Biochemist: What surface does this nanobody cover on its target, the plasmid replication, integration and excision activator from Nocardia?

The target: MATENEYDRRKDPRYPVPFPDHFHAGLLQLGEVRPDNEYTGDPNRPGPQKRDPVTGQPVWKISVTDPGESNPRRASFEVFLLSDTEPVPPSEEIRPGVRWIELTGMTISPRIAGQGEYKYLSRTIRATGYAQPPTSPRSSGSSGQKSA

The starting nanobody: QVQLVESGGGLVQAGGSLRLSCAASGFTISDYDMAWFRRAPGKEREFVAAIIEIIDKAYYADSVKGRFTISRDHAKNTVSLQMNSLRPEDTAVYYCAAIPISRLFGEDPEDYAYWGQGTRVTVSA

The two are predicted to dock like this:
Amino acid sequence: MATENEYDRRKDPRYPVPFPDHFHAGLLQLGEVRPDNEYTGDPNRPGPQKRDPVTGQPVWKISVTDPGESNPRRASFEVFLLSDTEPVPPSEEIRPGVRWIELTGMTISPRIAGQGEYKYLSRTIRATGYAQPPTSPRSSGSSGQKSA
Amino acid sequence: QVQLVESGGGLVQAGGSLRLSCAASGFTISDYDMAWFRRAPGKEREFVAAIIEIIDKAYYADSVKGRFTISRDHAKNTVSLQMNSLRPEDTAVYYCAAIPISRLFGEDPEDYAYWGQGTRVTVSA
């Protein structure tokens, strides 16, 4: 039997992009990391966690806001994290449920979405984890000085 | 016990101005992103403006940009919409809406957790 609709990975490329090149004003995470689950038709009964067809890893998702974006339709969206275990953001919350993040292993997959004459450019953002924030030792000395 | 109460609607001539106010109770607006939507007769609710708490940034629908200004007053726990250069097509019921700062904001009314009952604005030709 011929398989006529095999997915061709060359039609869904993933382009690496350094985080600061894309999110020049940083990125805010809203809420918690959540598993990206298969839809069962019943929102009260999520399916099994999706696996990325390229890496085989479990897929997680986070909600984010891009403070550098001026268009409200593009300012707040979901990002997908590819990780064998639940990613843990390393930064502290600046408000309940809000924290600055940086992402490692980030890729962008451009997509043409819509139908016919209503096609438009879309994108999917994936990453493999969080970047550790730069260590920024406080210049104020602690009272307990240690020898170097 | 969350409540949003809009006020300041009324009848105004085209080219005129109105200022809407939304008083919040049961929560502090500093924990929420606040937005205004409107529903014109025979139409669906449409996004008008939002102010995003954590980045202190306002967003506007294209149809109102340059004419409307969203603002907030943390001390009074209110959000306001200053509407200038009003046109007959601005005639609608205006709603205040809120979503926690920990949630996605957007132009889709379905994303917002809390709503007021609305205030009517009529702009005569």
């Amino acid at each position: 039997m011929a398989t006529e609709n095999e997915y061709d990975r060359r039609k869904d490329p993933r382009y690496p992009v350094p985080f600061p090149d894309h999110f020049h004003a940083g990125l805010l995470q809203l809420g918690e990391v959540r598993p990206d689950n298969e839809y069962t038709g019943d929102p009260n009964r999520p399916g099994p966690q999706k696996r990325d067809p390229v890496t085989g890893q479990p897929v997680w998702k986070i909600s984010v806001t891009d403070p550098g974006e001026s268009n409200p339709r593009r300012a707040s969206f979901e990002v997908f994290l590819l990780s064998d275990t639940e990613p843990v953001p390393p930064s502290e919350e600046i408000r309940p449920g809000v924290r600055w993040i940086e992402l490692t292993g980030m890729t962008i997959s451009p997509r043409i979405a819509g139908q016919g004459e209503y096609k438009y450019l879309s994108r999917t953002i994936r990453a493999t984890g969080y970047a550790q924030p730069p260590t920024s030792p406080r210049s104020s000395g602690s009272s307990g000085q240690k020898s170097a | 016990q969350v409540q949003l109460v809009e006020s300041g609607g009324g009848l105004v001539q085209a080219g005129g101005s109105l200022r809407l106010s939304c008083a919040a109770s049961g929560f502090t607006i500093s924990d929420y992103d606040m937005a205004w939507f409107r529903r014109a007769p025979g139409k669906e609710r449409e996004f008008v403006a939002a102010i995003i708490e954590i980045i202190d940034k306002a967003y506007y629908a294209d149809s109102v940009k340059g004419r409307f200004t969203i603002s907030r007053d943390h001390a009074k726990n209110t959000v306001s919409l200053q509407m200038n250069s009003l046109r007959p097509e601005d005639t609608a019921v205006y709603y205040c809406a809120a979503i926690p700062i920990s949630r996605l904001f957007g132009e889709d009314p379905e994303d917002y957790a809390y709503w007021g009952q609305g205030t009517r604005v009529t702009v005569s030709a």

Structural biologist: It covers several strands and neighboring loops, notably target residues Asp66 to Ala75 and Ile94 to Gly97. Numbering is sequential along each chain, with no antibody scheme. All structures and effects on binding here come from computational prediction, not measurement.

Biochemist: The first design makes the binder edits Ile54Glu and Glu107Gly. Ile54 rests on target Ile94 and Arg95, while Glu107 forms a salt bridge with target Arg73. What happens?

Structural biologist: The pair is computed to be strongly unfavorable, and no reliable pose emerges. Lost nonpolar packing or a loosened CDR3 could be responsible.

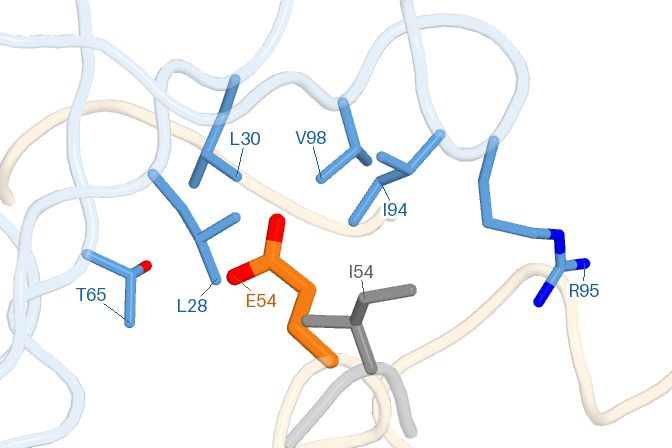
Ile54Glu overlaid on the earlier pose, old side chain gray and new orange, with target Leu28, Ile94, Arg95 and Val98 in blue. Each close-up shows one of several predicted models, with close polar atoms joined by dashes; the text counts only contacts that most of the models share.

Biochemist: And Ile99Gln with Ser102Asn? Ile99 has no consistent contact; Ser102 touches target Gly97 and hydrogen-bonds to Gly31, backbone to backbone.

Structural biologist: This design is computed to be favorable and becomes the incumbent, the base for further edits. Contacts at both positions are unchanged, so they offer no explanation, though binder Ile54 shifts toward target Leu28.

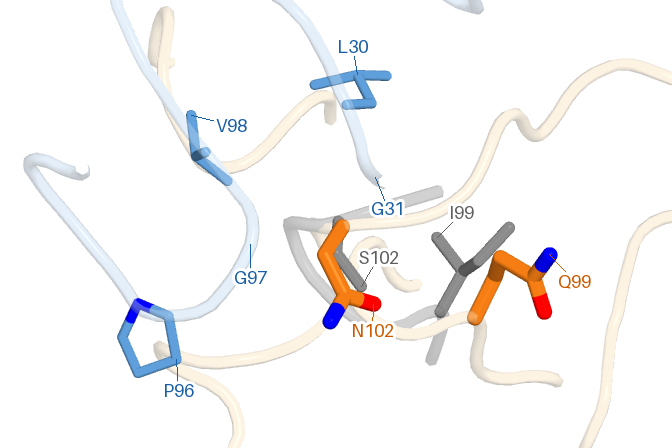
Ser102Asn and Ile99Gln, with target Gly31 and Gly97.

Biochemist: What about Asp33Asn with Glu107Asp? Asp33 lacks a steady partner, and Glu107 pairs with target Arg73.

Structural biologist: Together they are computed to be favorable, and both carry forward. Asp107 keeps the salt bridge on a shorter side chain, and binder Ile54 returns to target Ile94 and Arg95. Neither edit can take sole credit.

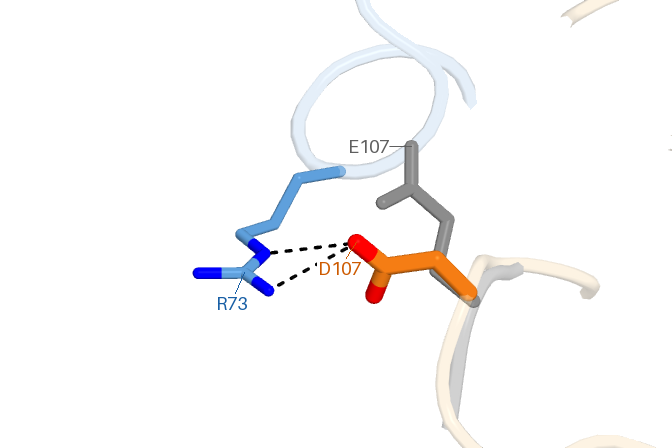
Glu107Asp beside target Arg73, with the old binder overlaid on the new pose.

Biochemist: Asp31Gln and Leu104Met? Asp31 forms a salt bridge with target Arg95; Leu104 lies against target Ser63, Ser76 and Phe77.

Structural biologist: That is computed to be heavily unfavorable. Gln31 only grazes Arg95. Met104 adds target Leu30, but neighboring binder Phe105 loses packing. Either the missing charge or the disturbed loop may be the cost.

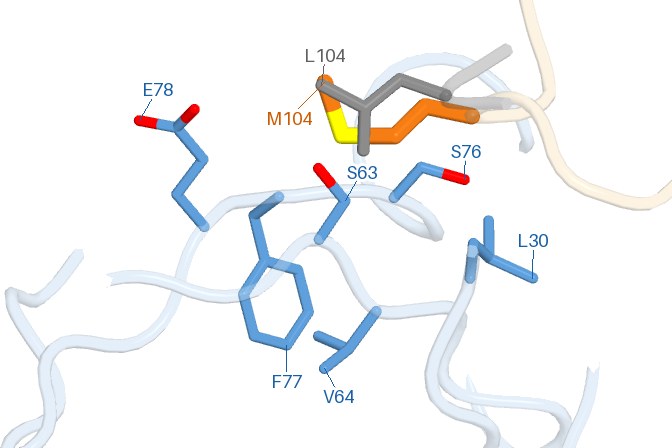
Leu104Met among target Leu30, Ser63, Ser76 and Phe77.

Biochemist: What does Arg103Leu do? This CDR3 arginine just brushes target Leu30.

Structural biologist: It is computed to be very unfavorable. Leucine touches just as lightly, while binder Ile54 loses target Ile94 and Arg95. Arginine may support the pose indirectly.

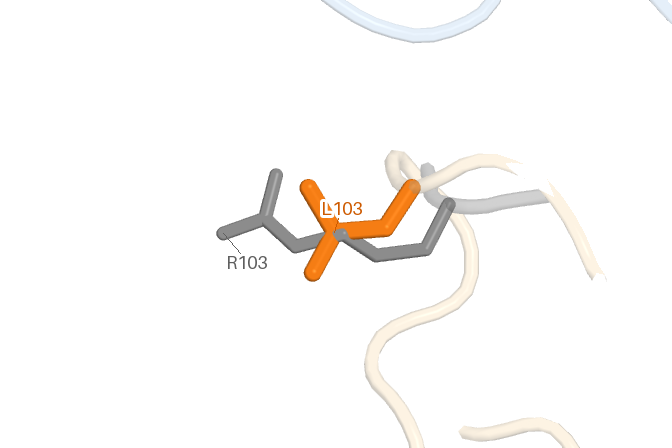
Arg103Leu, with no target residue close enough to draw.

Biochemist: How about Leu104Ile with Phe105Gln? Leu104 has its three strand contacts; Phe105 covers target Thr65, Ala75 and Ser76, with a backbone hydrogen bond to Ser76.

Structural biologist: Against the incumbent, this is computed to be strongly unfavorable. Ile104 retains only target Ser63, and Gln105 hardly reaches Ser76. Branching nearer the backbone and losing the ring probably spoil the fit against the strands.

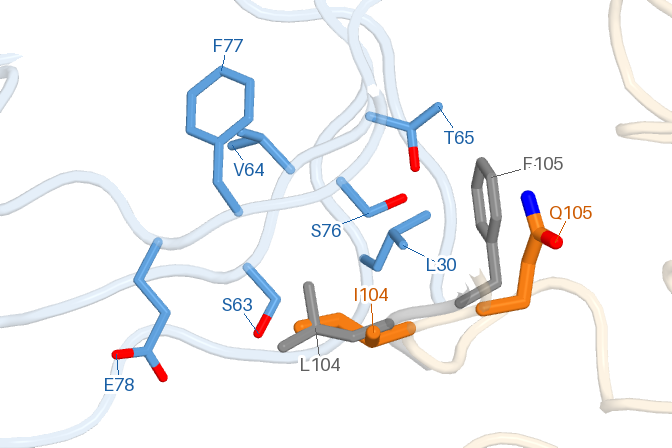
Leu104Ile and Phe105Gln, with target Ser63, Thr65, Ser76 and Phe77.

Biochemist: And Tyr59Thr in CDR2? Tyr59 hydrogen-bonds to the target's Glu69 backbone and lies along its Ser70, Asn71, Pro72 and Ala75.

Structural biologist: The edit is computed to be unfavorable by a wide margin. Thr59 reaches only Pro72, apparently too small to span this target loop.

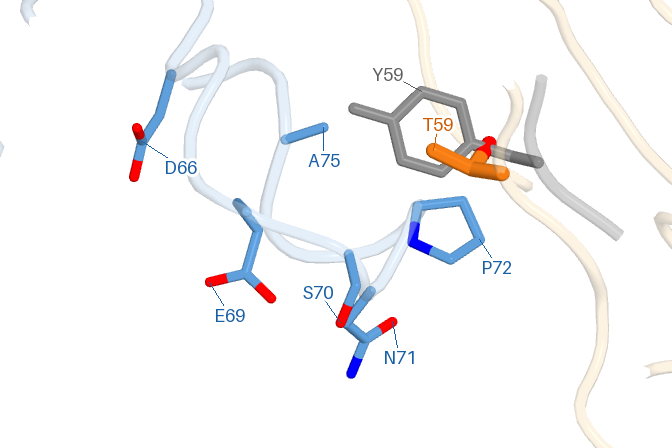
Tyr59Thr beside target Glu69, Ser70, Asn71, Pro72 and Ala75.

Biochemist: In the incumbent, binder Asn102 rests on target Gly97. What of Asn102Gly?

Structural biologist: Glycine is computed to be highly unfavorable. It makes the backbone hydrogen bond to target Gly31 but loses Gly97. A side chain here probably both supplies packing and restrains CDR3.

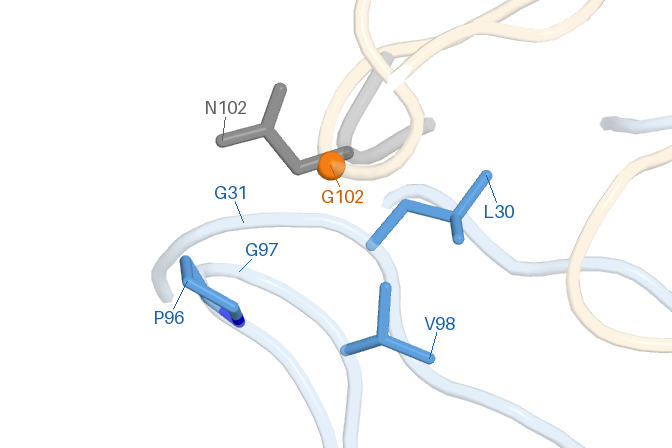
Asn102Gly, with target Gly31 and Gly97.

Biochemist: Ser30Leu, in CDR1? Ser30 makes a backbone hydrogen bond to target Arg95.

Structural biologist: It is computed to be roughly neutral, so the incumbent stays. Leu30 keeps that bond, which presumably depends little on the side chain.

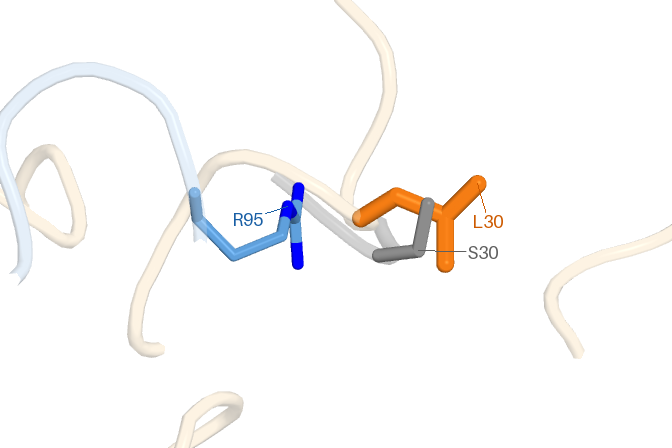
Ser30Leu beside target Arg95.

Biochemist: Consider Asn102Ser with Arg103Tyr, where the old residues touch target Gly97 and skim Leu30, respectively.

Structural biologist: The combination is computed to be strongly unfavorable. Those contacts persist, but binder Ile54 loses packing and binder Lys57 loses its hydrogen bond to target Pro67. The CDR3 edits may shift how CDR2 sits.

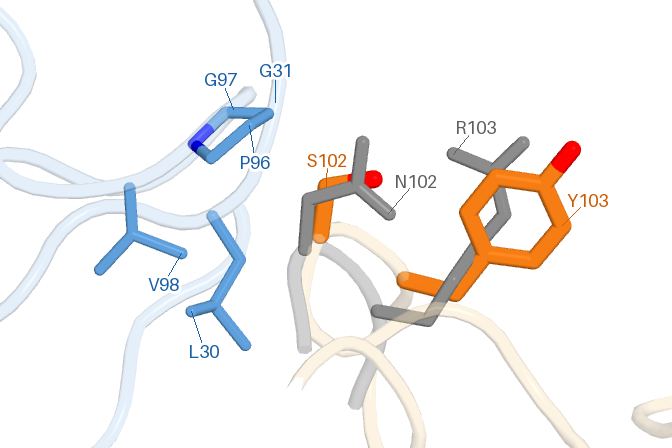
Asn102Ser and Arg103Tyr, with target Leu30, Gly31 and Gly97.

Biochemist: Ile55Tyr with Tyr59Arg? Ile55 sits on target Pro67, and Tyr59 lies farther along that target loop.

Structural biologist: This design is computed to be severely unfavorable. With no trustworthy pose, I can only suggest that the added bulk or charge suits the loop poorly.

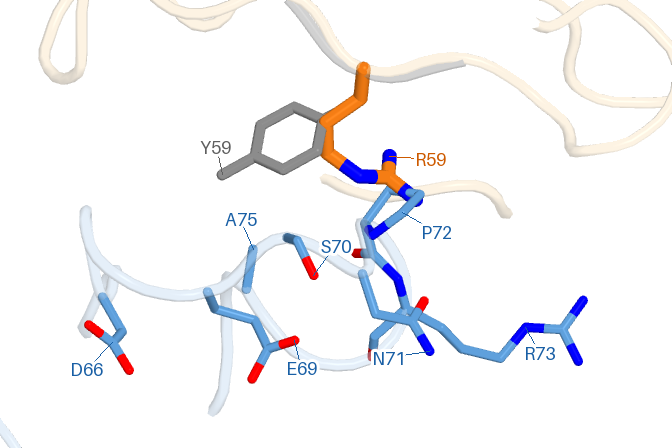
Tyr59Arg overlaid on the earlier pose, with target Glu69 through Arg73.

Biochemist: What about Arg103Met, at that glancing contact with target Leu30?

Structural biologist: Methionine is computed to be very unfavorable. The light contact remains, but binder Tyr59 and Phe105 both lose target Ala75. Length and flexibility seem insufficient, so arginine's charged tip may matter.

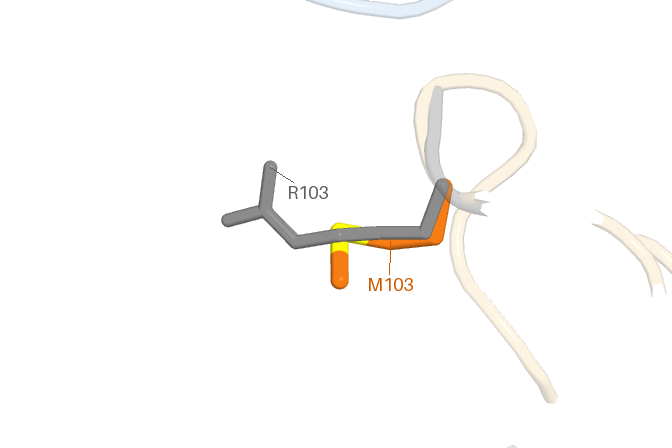
Arg103Met, with no target residue within drawing distance.

Biochemist: And Tyr59Phe with Ile101Asn? Tyr59 lines the target loop and bonds to its Glu69; Ile101 leans on target Arg95 and Val98.

Structural biologist: They are computed to be sharply unfavorable. Phe59 keeps the packing but lacks the hydrogen bond, Asn101 makes only faint contacts, and binder Asp31 loses its salt bridge. The missing hydroxyl, the polar replacement for isoleucine, or both could explain it.

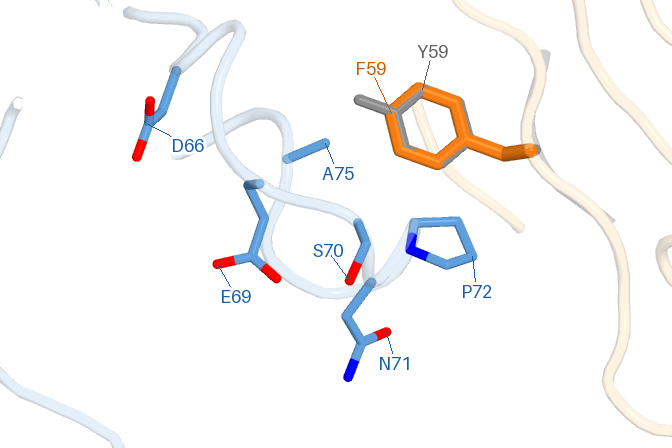
Tyr59Phe beside target Glu69, Ser70, Asn71, Pro72 and Ala75.

Biochemist: Glu53Asp with Asp107Glu? Glu53 scarcely meets target Arg95, while Asp107 pairs with target Arg73.

Structural biologist: The result is computed to be unfavorable. Yet Asp53 gains a salt bridge to Arg95 and Glu107 keeps the one to Arg73, so the contacts do not explain it.

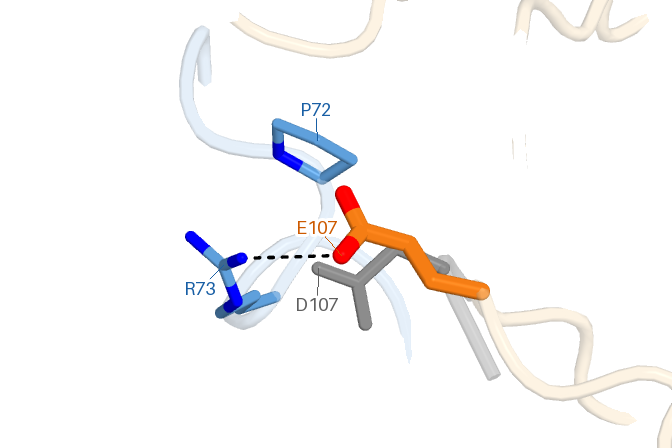
Asp107Glu, with target Pro72 and Arg73.

Biochemist: What does Gly106Trp do? Gly106 lightly touches target Pro72.

Structural biologist: Tryptophan is computed to be strongly unfavorable, leaving the pose uncertain. There may be no room for it, or CDR3 may need glycine's backbone freedom.

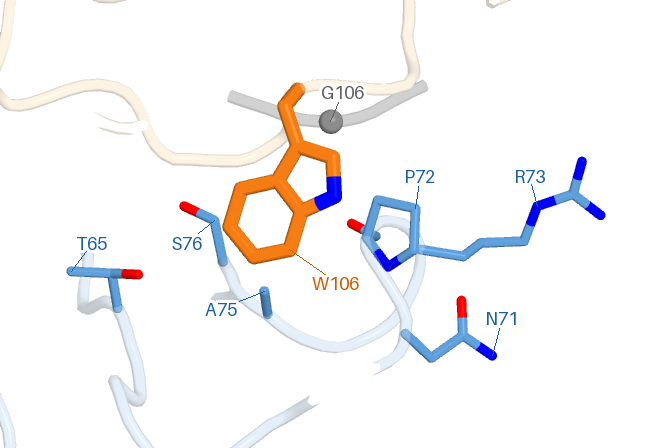
Gly106Trp overlaid on the earlier pose, with target Pro72, Arg73 and Ala75.

Biochemist: And Asp107Val? Asp107 lies against target Arg73 and forms a salt bridge with it.

Structural biologist: Valine is computed to be favorable, giving a new incumbent. It contacts target Pro72 as well as Arg73, and binder Asn102 regains its backbone bond to target Gly31. Nonpolar packing on proline and arginine's stem may outweigh a salt bridge that competes with water.

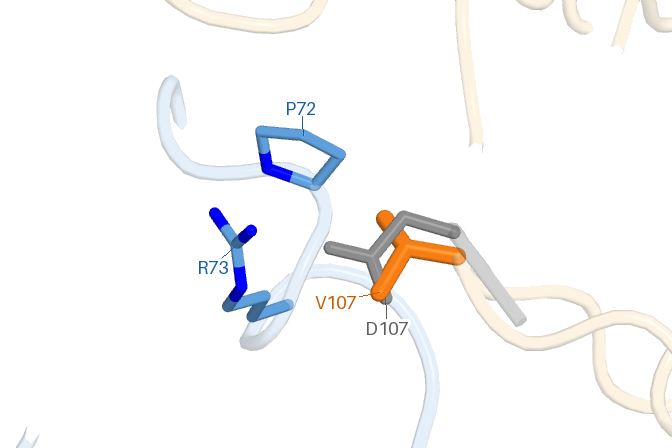
Asp107Val, with target Pro72 and Arg73.

Biochemist: How about Ile54Val with Arg103Phe? Ile54 nestles among target Leu28, Ile94, Arg95 and Val98; Arg103 grazes target Leu30.

Structural biologist: This pair is computed to be unfavorable. Val54 keeps only Ile94 and Val98, Phe103 still grazes Leu30, and binder Phe105 loses packing on target Thr65 and Ser76. An underfilled patch or the missing arginine could contribute.

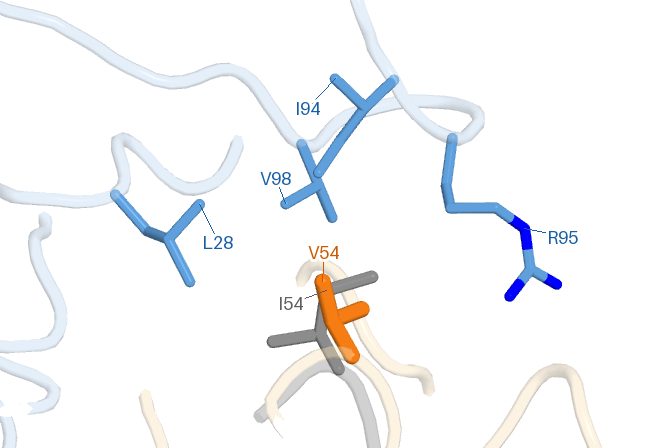
Ile54Val among target Leu28, Ile94, Arg95 and Val98.

Biochemist: Which design comes out best overall?

Structural biologist: The one carrying Asp33Asn, Ile99Gln, Ser102Asn and Glu107Val. It is computed to be far more favorable than the start, with a confidently predicted interface.

Its sequence: QVQLVESGGGLVQAGGSLRLSCAASGFTISDYNMAWFRRAPGKEREFVAAIIEIIDKAYYADSVKGRFTISRDHAKNTVSLQMNSLRPEDTAVYYCAAQPINRLFGVDPEDYAYWGQGTRVTVSA

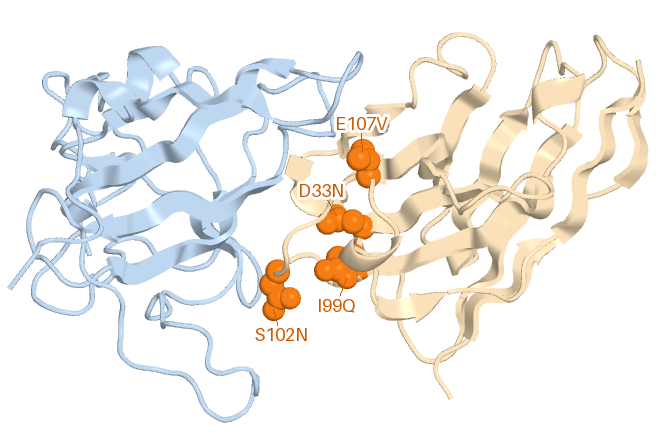
The whole final complex, target pale blue and binder pale orange, with side chains that differ from the start as orange spheres.

Biochemist: So what does this target want from a binder?

Structural biologist: The predictions favor close nonpolar packing supported by a few polar contacts. Around target Arg95 and Val98, that means binder Ile54 and Ile101, with acidic Asp31. The target strands suit binder Leu104 and aromatic Phe105, although the evidence for all five comes from paired edits. Along the target loop from Pro67 to Ala75, the predictions favor binder Tyr59, accompanied by Ile55 and the hydrogen bonds of Lys57, and a compact nonpolar valine at 107.

They also favor keeping a side chain such as asparagine at binder position 102, and arginine at 103 despite its faint contact, while position 30 tolerates leucine. They argue against shrinking Tyr59, making 103 hydrophobic, putting great bulk at 106, or assuming that another salt bridge means a better design.